# Shaping a minibinder for an anti-anti-sigma factor

The target is an anti-anti-sigma factor from Actinophytocola, or possibly one domain of it, and the binder is a 90-residue miniprotein. All structures and binding effects described here are computed, with nothing measured.

Target sequence: MSRNTRRAVVRRESAHQHFSVLQIHERDDLEKIHPIGEIDLYTAPMLRDAIADTERRQVPNVLVDMSEVPFLALVGVQVLREANERSTDEHRRLALVAPTHPVRRVLTLTEVTDELEIYVTLPNAMSALTRV

Starting design: MSKKEEILEKIKEFALEKLDEYSGNENEIEEIKKEIREAKTLRELYEAIRKLIRVYNSDPDDDSLLLVIQGIYLKQGELTADEPEVLEED

This is the structural model for those sequences.
């Protein structure tokens, strides 16, 4: 399959916590943001910056893939909440893939599960974010 | 004492206080508390906190431990809000 070989990847890294954020152009109308590592006070700005970049480019569908995030601090939840509010205001779509229980637990306890579009698996999220 | 050292000691004091109040996983927690007490840099402190994250991830319904870990990050943010450069380099 050549789908992955056509996508652009932007990488930001933090030496402090060995954290990175990949931005992957999945489709003309969909970009995936893929943080790798713990999301905390040090690293949440990198996630915010990746999302802001998609907002400047007016990407209509943004998917945040949390599958390689072993821990989500409250500052990261706030980044996601604020990004979702902006997307709603601008008629763009933001969704999360949160396959791990620790991340879903934080999202549940902070009550953002009713505000955010959250999927357990990447295929389900990709299917939901079709241009239909 | 430097600003960075002062912030480090305040975070350590807070973390140890919260872990003293926490019940569960006593052997692992006591080893982590020792690492927190002995940490000389913010990096060493965050390596100990990552071990707390591993303990939490082994039983992720443990809301008490989750709140301890989240509280430590909130305390750090409170202490560094005006000078985020303190978080750079050890």
């Amino acid at each position: 399959m050549s789908r992955n070989t056509r996508r652009a990847v932007v990488r930001r890294e933090s030496a402090h916590q060995h954290f990175s954020v990949l931005q992957i152009h999945e489709r003309d109308d969909l970009e995936k943001i893929h943080p790798i590592g713990e999301i905390d006070l040090y690293t949440a700005p990198m996630l915010r910056d990746a999302i802001a970049d998609t907002e400047r480019r007016q990407v209509p569908n943004v998917l945040v893939d949390m599958s390689e995030v072993p821990f989500l601090a409250l500052v990261g939840v706030q980044v996601l909440r604020e990004a979702n509010e902006r997307s709603t205001d601008e008629h763009r779509r933001l969704a999360l893939v949160a396959p791990t229980h620790p991340v879903r637990r934080v999202l549940t306890l902070t009550e953002v599960t009713d505000e955010l579009e959250i999927y357990v698996t990447l295929p389900n999220a990709m299917s939901a974010l079709t241009r239909v | 004492m430097s600003k960075k050292e002062e912030i480090l000691e305040k975070i350590k004091e807070f973390a140890l206080e919260k872990l003293d109040e926490y019940s569960g996983n006593e052997n692992e927690i006591e080893e982590i508390k020792k690492e927190i007490r002995e940490a000389k840099t913010l990096r060493e402190l965050y390596e100990a906190i990552r071990k707390l994250i591993r303990v939490y991830n082994s039983d992720p319904d443990d809301d008490s431990l989750l709140l301890v870990i989240q509280g430590i990050y909130l305390k750090q943010g409170e202490l560094t809000a005006d000078e985020p450069e303190v978080l750079e380099e050890d």

The binder rests mainly on its third and fourth helices. Its Ile53, Leu66, Ile69 and Tyr73 gather around the target's Phe71, while its Gln70 hydrogen-bonds to the nearby target backbone. On one side, binder Arg50 pairs with target Glu38, and binder Tyr46 and Leu87 lean on target Tyr42. On the other, binder Pro60, Asp61 and Asp63 meet the target helix carrying His101 and Arg105.

Each round applies one or more substitutions to the best design so far and is judged against it.

## The Phe71 patch and the binder's framework

Round 1: do I53D and D61N improve recognition of the target?

Prediction: no, recognition is far worse. Binder Ile53 normally packs against target Phe71, and binder Asp61 hydrogen-bonds to target His101. The variant has no reliable bound arrangement. Putting a charge into a greasy patch is a plausible cause, though D61N may contribute.

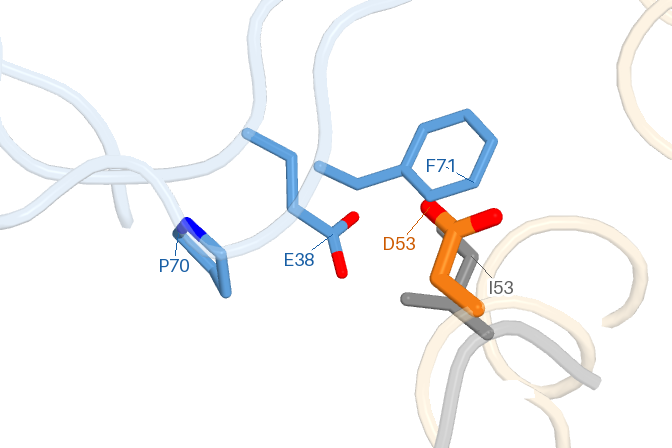
I53D near target Glu38, Pro70 and Phe71, with the old side chain gray, the new one orange and target residues blue. Throughout, dashed lines are the polar contacts of just the one model drawn; the text counts only contacts that most of the models share.

Round 2: is complex formation favored or disfavored by L74K with L87V?

Prediction: disfavored. Binder Leu74 touches the target's own Leu74, and binder Leu87 covers target Leu41 and Tyr42. One hydrophobic side chain becomes charged and the other shortens. Either could matter, and the variant's placement is too uncertain to tell.

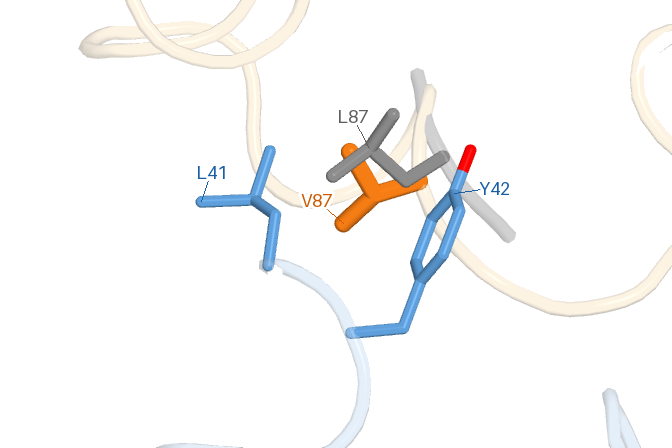
L87V beside target Leu41 and Tyr42.

Round 3: how does a variant with E21G, T41K and E83N compare?

Prediction: it probably outperforms the best design so far, and all three substitutions carry forward. None of these positions has a lasting target contact before or after. Elsewhere, binder Tyr46 and Tyr73 gain hydrogen bonds to target Asp40, while binder Tyr56 leaves target Pro102. The benefit seems indirect and cannot be assigned to one substitution.

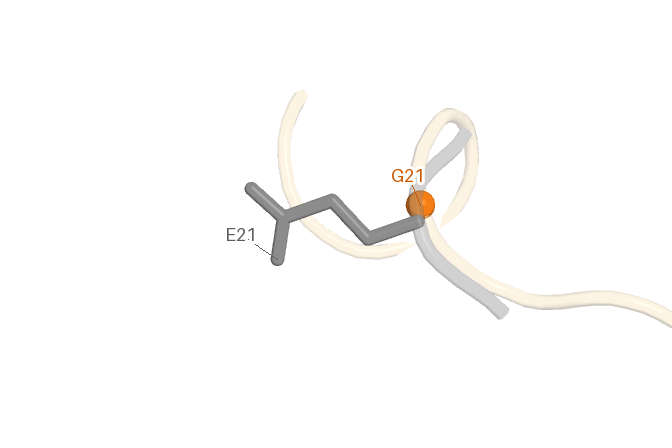
E21G, with no target residue close enough to draw.

## Around Glu38, Tyr42 and His101

Round 4: is R50T better, worse or a tie?

Prediction: much worse. Binder Arg50, on helix 3, forms a salt bridge with target Glu38 and lies against target His18. With threonine, no convincing complex emerges. This short, neutral residue presumably lacks the reach and charge the site needs.

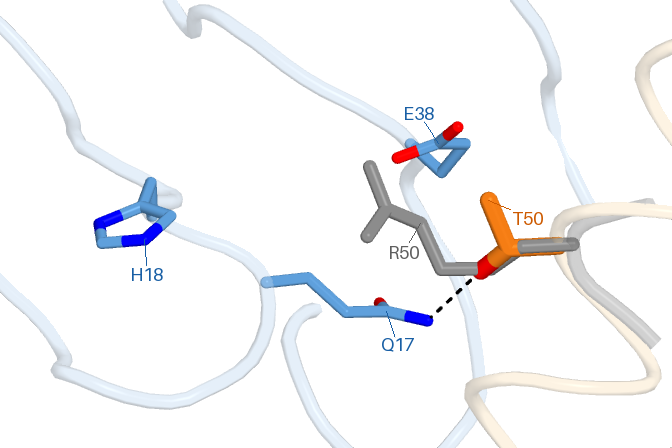
R50T near target Gln17, His18 and Glu38.

Round 5: would P60E tighten or loosen the grip on the target?

Prediction: loosen it. Binder Pro60, in the loop between helices 3 and 4, nestles against target His101 and Pro102, whereas glutamate only grazes His101. Some contacts appear elsewhere, but binder Tyr46 loses its bond to target Asp40. Proline's compact ring may both fit this surface and steady the loop.

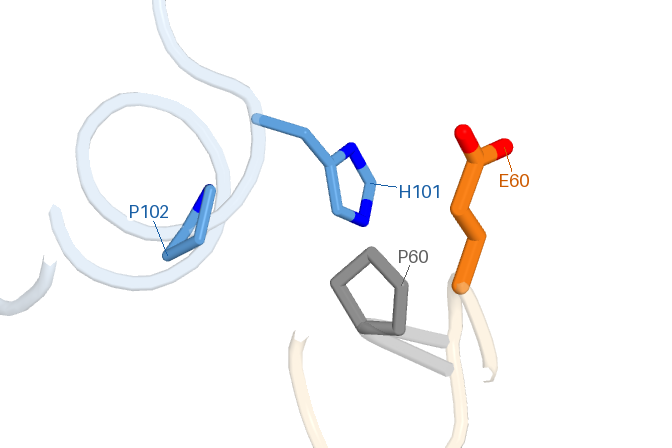
P60E beside target His101 and Pro102.

Round 6: do Y46W and P60Y impair binding?

Prediction: yes, severely. Binder Trp46 packs on and hydrogen-bonds to target Tyr42, but gives up the tyrosine's contacts with target Asp40. Binder Tyr60 meets target His101 without covering Pro102 as proline does. Bigger rings apparently fit less well, though their separate costs are unknown.

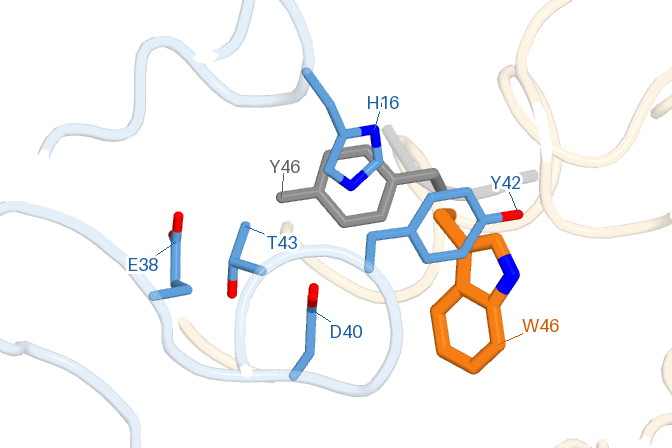
Y46W among target His16, Glu38, Asp40, Tyr42 and Thr43.

Round 7: do L74V and L87Q improve recognition?

Prediction: no, recognition worsens. Binder Val74 scarcely reaches target Leu74. Binder Gln87 still lies on target Leu41 and Tyr42, but brings a polar amide to a largely hydrophobic spot. Together with round 2, this suggests that at least one of the two leucines is worth keeping.

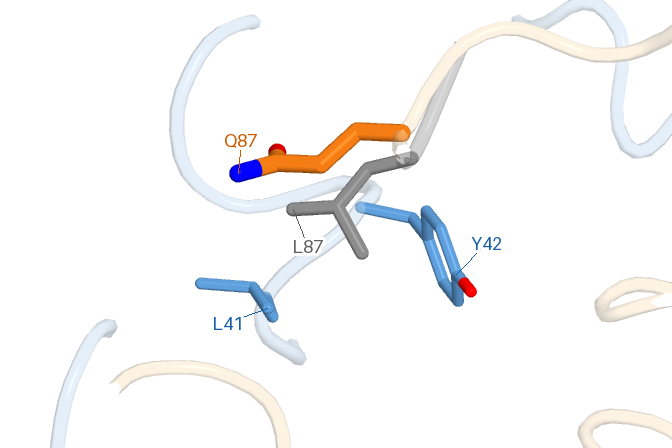
L87Q beside target Leu41 and Tyr42.

Round 8: is complex formation favored or disfavored by R50L with D61E?

Prediction: disfavored. Binder Leu50 touches target Glu38 but cannot form a salt bridge, and binder Glu61 brushes target His101 without the aspartate's hydrogen bond. New bonds to target His16 and Gln17 evidently fail to compensate.

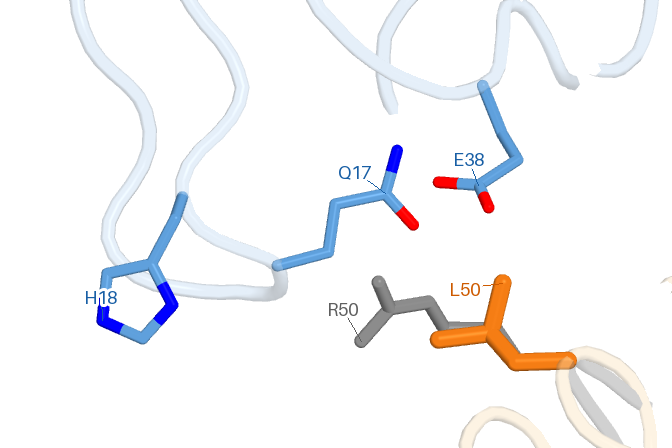
R50L near target Gln17, His18 and Glu38.

## Helix 3 and its neighbors

Round 9: how does a variant with E44D and I49T compare?

Prediction: it probably outperforms the best design so far by a wide margin, and both substitutions stay. These helix 3 positions make no persistent target contact in either form. Elsewhere, binder Tyr73 loses packing on target Ala73, and binder Gln76 on target Tyr42. The contacts do not explain the gain.

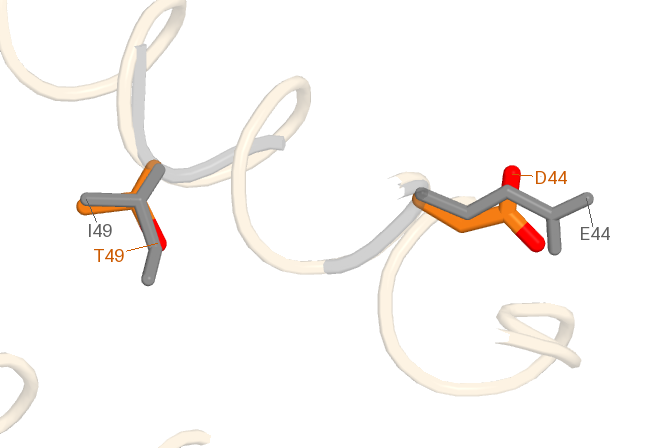
E44D and I49T, with no target residue close enough to draw.

Round 10: is the combination of Y46M, R50H and Y73F better, worse or a tie?

Prediction: far worse. Binder Met46 keeps target Tyr42 but loses Asp40. Binder His50 trades the salt bridge for hydrogen bonds to target Glu38 and Asp40. Binder Phe73 stays on target Phe71 but moves from Asp40 to Ala73. Weaker pairing with the acidic patch is a likely factor, but the three effects cannot be separated.

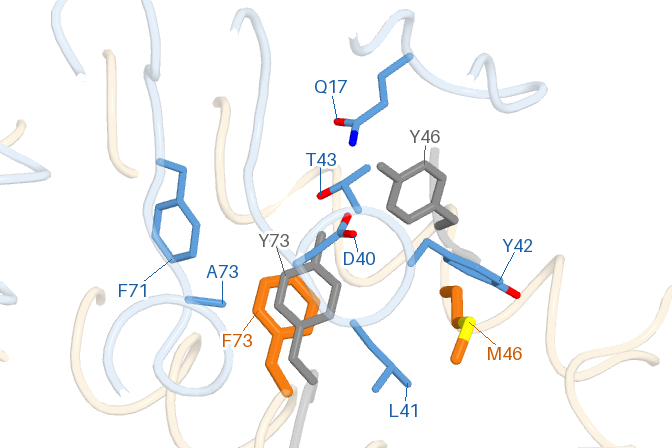
Y46M and Y73F among target Gln17, Asp40, Leu41, Tyr42, Thr43, Phe71 and Ala73.

Round 11: would R43H tighten or loosen the grip?

Prediction: neither, most likely, so arginine stays. Binder Arg43 only skims target His16, and histidine similarly skims target Ala15. Such a marginal contact seems to leave little at stake in this swap.

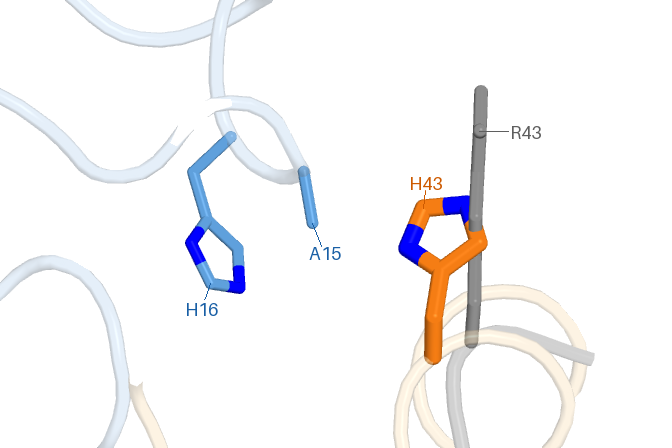
R43H near target Ala15 and His16.

Round 12: do R50H, D63M and E89W impair binding?

Prediction: yes, greatly. Binder His50 again hydrogen-bonds to target Glu38 and Asp40. Binder Met63 packs on target Arg105 and Leu109, replacing the aspartate's charge pair with Arg105. In the binder's tail, Trp89 finds target Tyr42, where glutamate had no steady partner. The added packing apparently cannot repay two lost salt bridges.

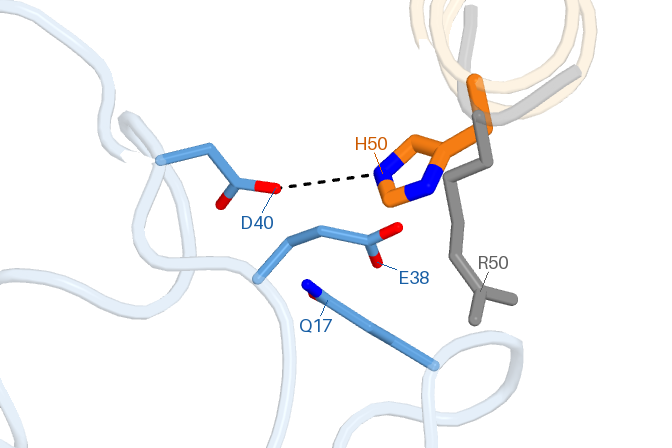
R50H near target Gln17, Glu38 and Asp40.

Round 13: do R43E and E89K improve recognition?

Prediction: no, recognition worsens. Binder position 43 loses its faint touch on target His16, while binder Lys89 settles against target Ala15. These small changes do not account for the decline, although either charge reversal could act at longer range.

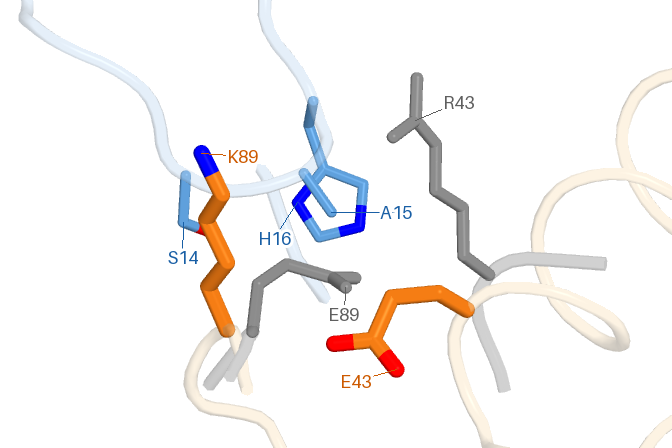
E89K and R43E near target Ser14, Ala15 and His16.

## Helix 4 and the target's charges

Round 14: is complex formation favored or disfavored by D61E, Y73E and Q76A together?

Prediction: disfavored. Binder Glu61 keeps the hydrogen bond to target His101 this time. Binder Glu73 bonds to the backbone of target Leu41, but abandons Phe71 and puts negative charge beside Asp40. Binder Ala76 cannot make the glutamine's hydrogen bond to target Tyr42. Repulsion and lost contacts may both contribute.

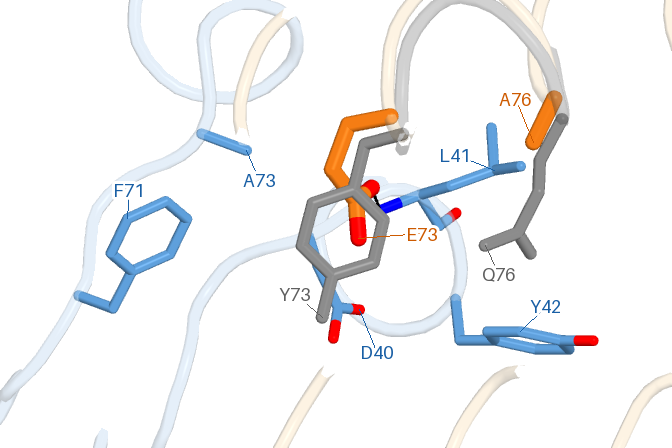
Y73E and Q76A among target Asp40, Leu41, Tyr42, Phe71 and Ala73.

Round 15: how does a variant with D61N and Q76R compare?

Prediction: it probably falls far short of the best design so far. Binder Asn61 loses target His101, while binder Arg76 swaps the bond to target Tyr42 for salt bridges with Glu38 and Asp40. The binder shifts, and its Tyr46 leaves target Asp40 and Tyr42. Attractive new charge pairs need not help when established contacts disappear.

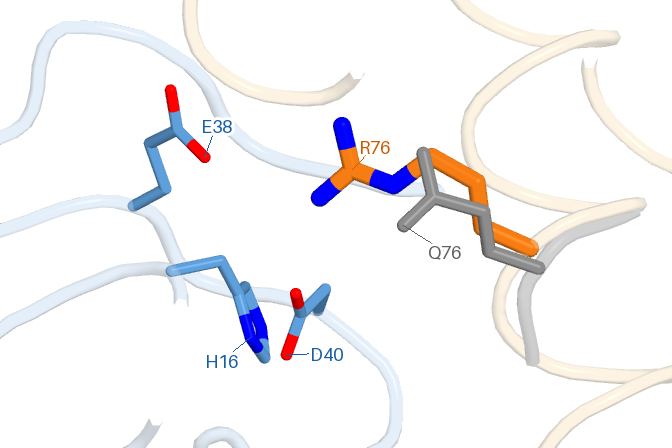
Q76R near target His16, Glu38 and Asp40, with the old binder laid onto the new pose.

Round 16: is D63R better, worse or a tie?

Prediction: much worse. The salt bridge between binder Asp63 and target Arg105 gives way to two neighboring positive charges. Binder Leu66 gains target Leu109, seemingly to little avail. This lone substitution, consistent with round 12, argues for an acid here.

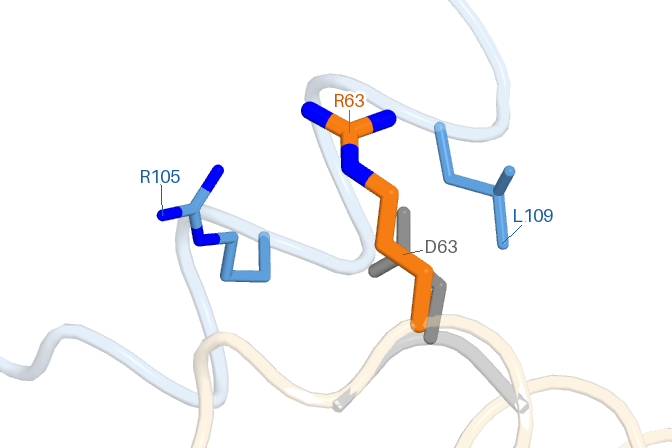
D63R beside target Arg105 and Leu109.

## Helix 1 and the Leu72–Leu74 backbone

Round 17: would I11T tighten or loosen the grip?

Prediction: tighten it, and the substitution carries forward. Binder position 11 lies in helix 1, with no stable target contact as either residue. Any benefit may come through the binder's own fold, since the contacts offer no explanation.

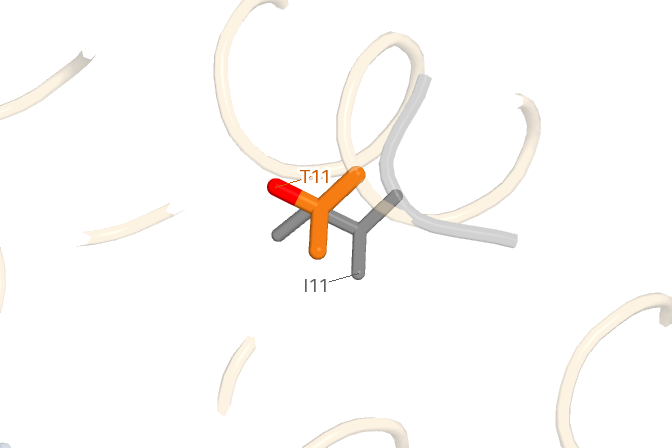
I11T, with no target residue close enough to draw.

Round 18: do R50S and Q70I impair binding?

Prediction: yes, severely. Binder Gln70 normally packs on target Phe71, Ala73 and Leu74 and hydrogen-bonds to the backbone of Leu72 and Leu74. Isoleucine's side chain cannot form those bonds, serine cannot replace Arg50's salt bridge, and no dependable pose results. Given round 4, losing Arg50 might be enough by itself.

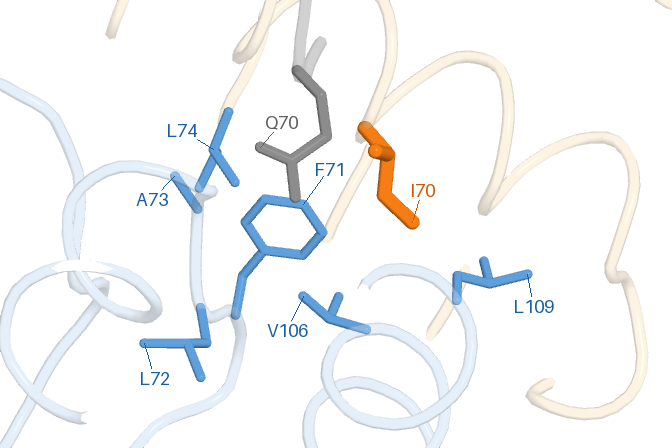
Q70I among target Phe71, Leu72, Ala73, Leu74, Val106 and Leu109.

Round 19: does Q70E improve recognition?

Prediction: no, recognition worsens. Binder Glu70 keeps the packing and the backbone bond to target Leu74, but loses the one to Leu72. Glutamine's amide can both donate and accept hydrogen bonds, whereas charged glutamate only accepts, which probably explains the difference.

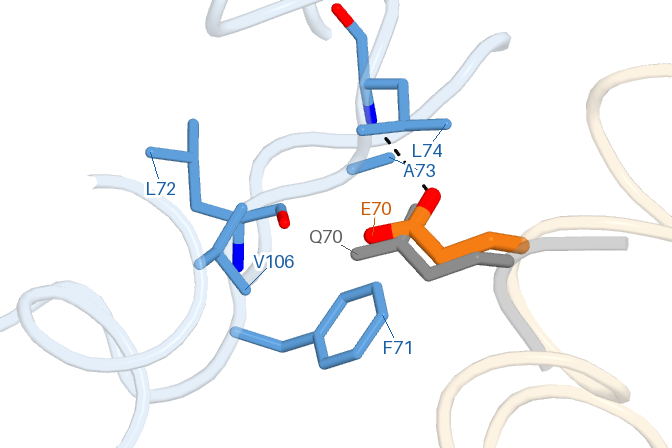
Q70E among target Phe71, Leu72, Ala73, Leu74 and Val106.

## What this target wants

The best design overall comes from round 17 and carries I11T, E21G, T41K, E44D, I49T and E83N.

Final design: MSKKEEILEKTKEFALEKLDGYSGNENEIEEIKKEIREAKKLRDLYEATRKLIRVYNSDPDDDSLLLVIQGIYLKQGELTADNPEVLEED

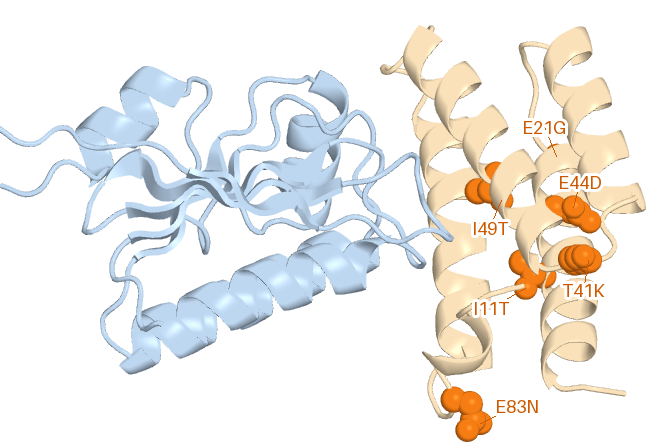
The final complex, with the target pale blue, the binder pale orange and side chains that differ from the start as orange spheres.

This design is predicted to bind far better than the starting one, with a confidently modelled interface. Yet none of its six substitutions makes a steady target contact.

The predictions favor keeping the original interface chemistry. Single substitutions give the clearest evidence: the binder needs long, positive Arg50 facing target Glu38, acidic Asp63 facing target Arg105, compact Pro60 against target His101, and the amide of Gln70 on the target backbone.

Combined substitutions give more tentative support to hydrophobic binder residues at 53, 74 and 87, and to binder Tyr46 and Tyr73 around target Asp40 and Tyr42. They also favor binder Asp61 for target His101 and binder Gln76 for target Tyr42. Binder Leu66 and Ile69 on target Phe71, and binder Asn57 on the backbone of target Pro70, persist but go untested.

The modelling argues against putting charge on hydrophobic patches, placing like charges together, or trading established polar bonds for bulk. It favors preserving these contacts and exploring the framework behind them.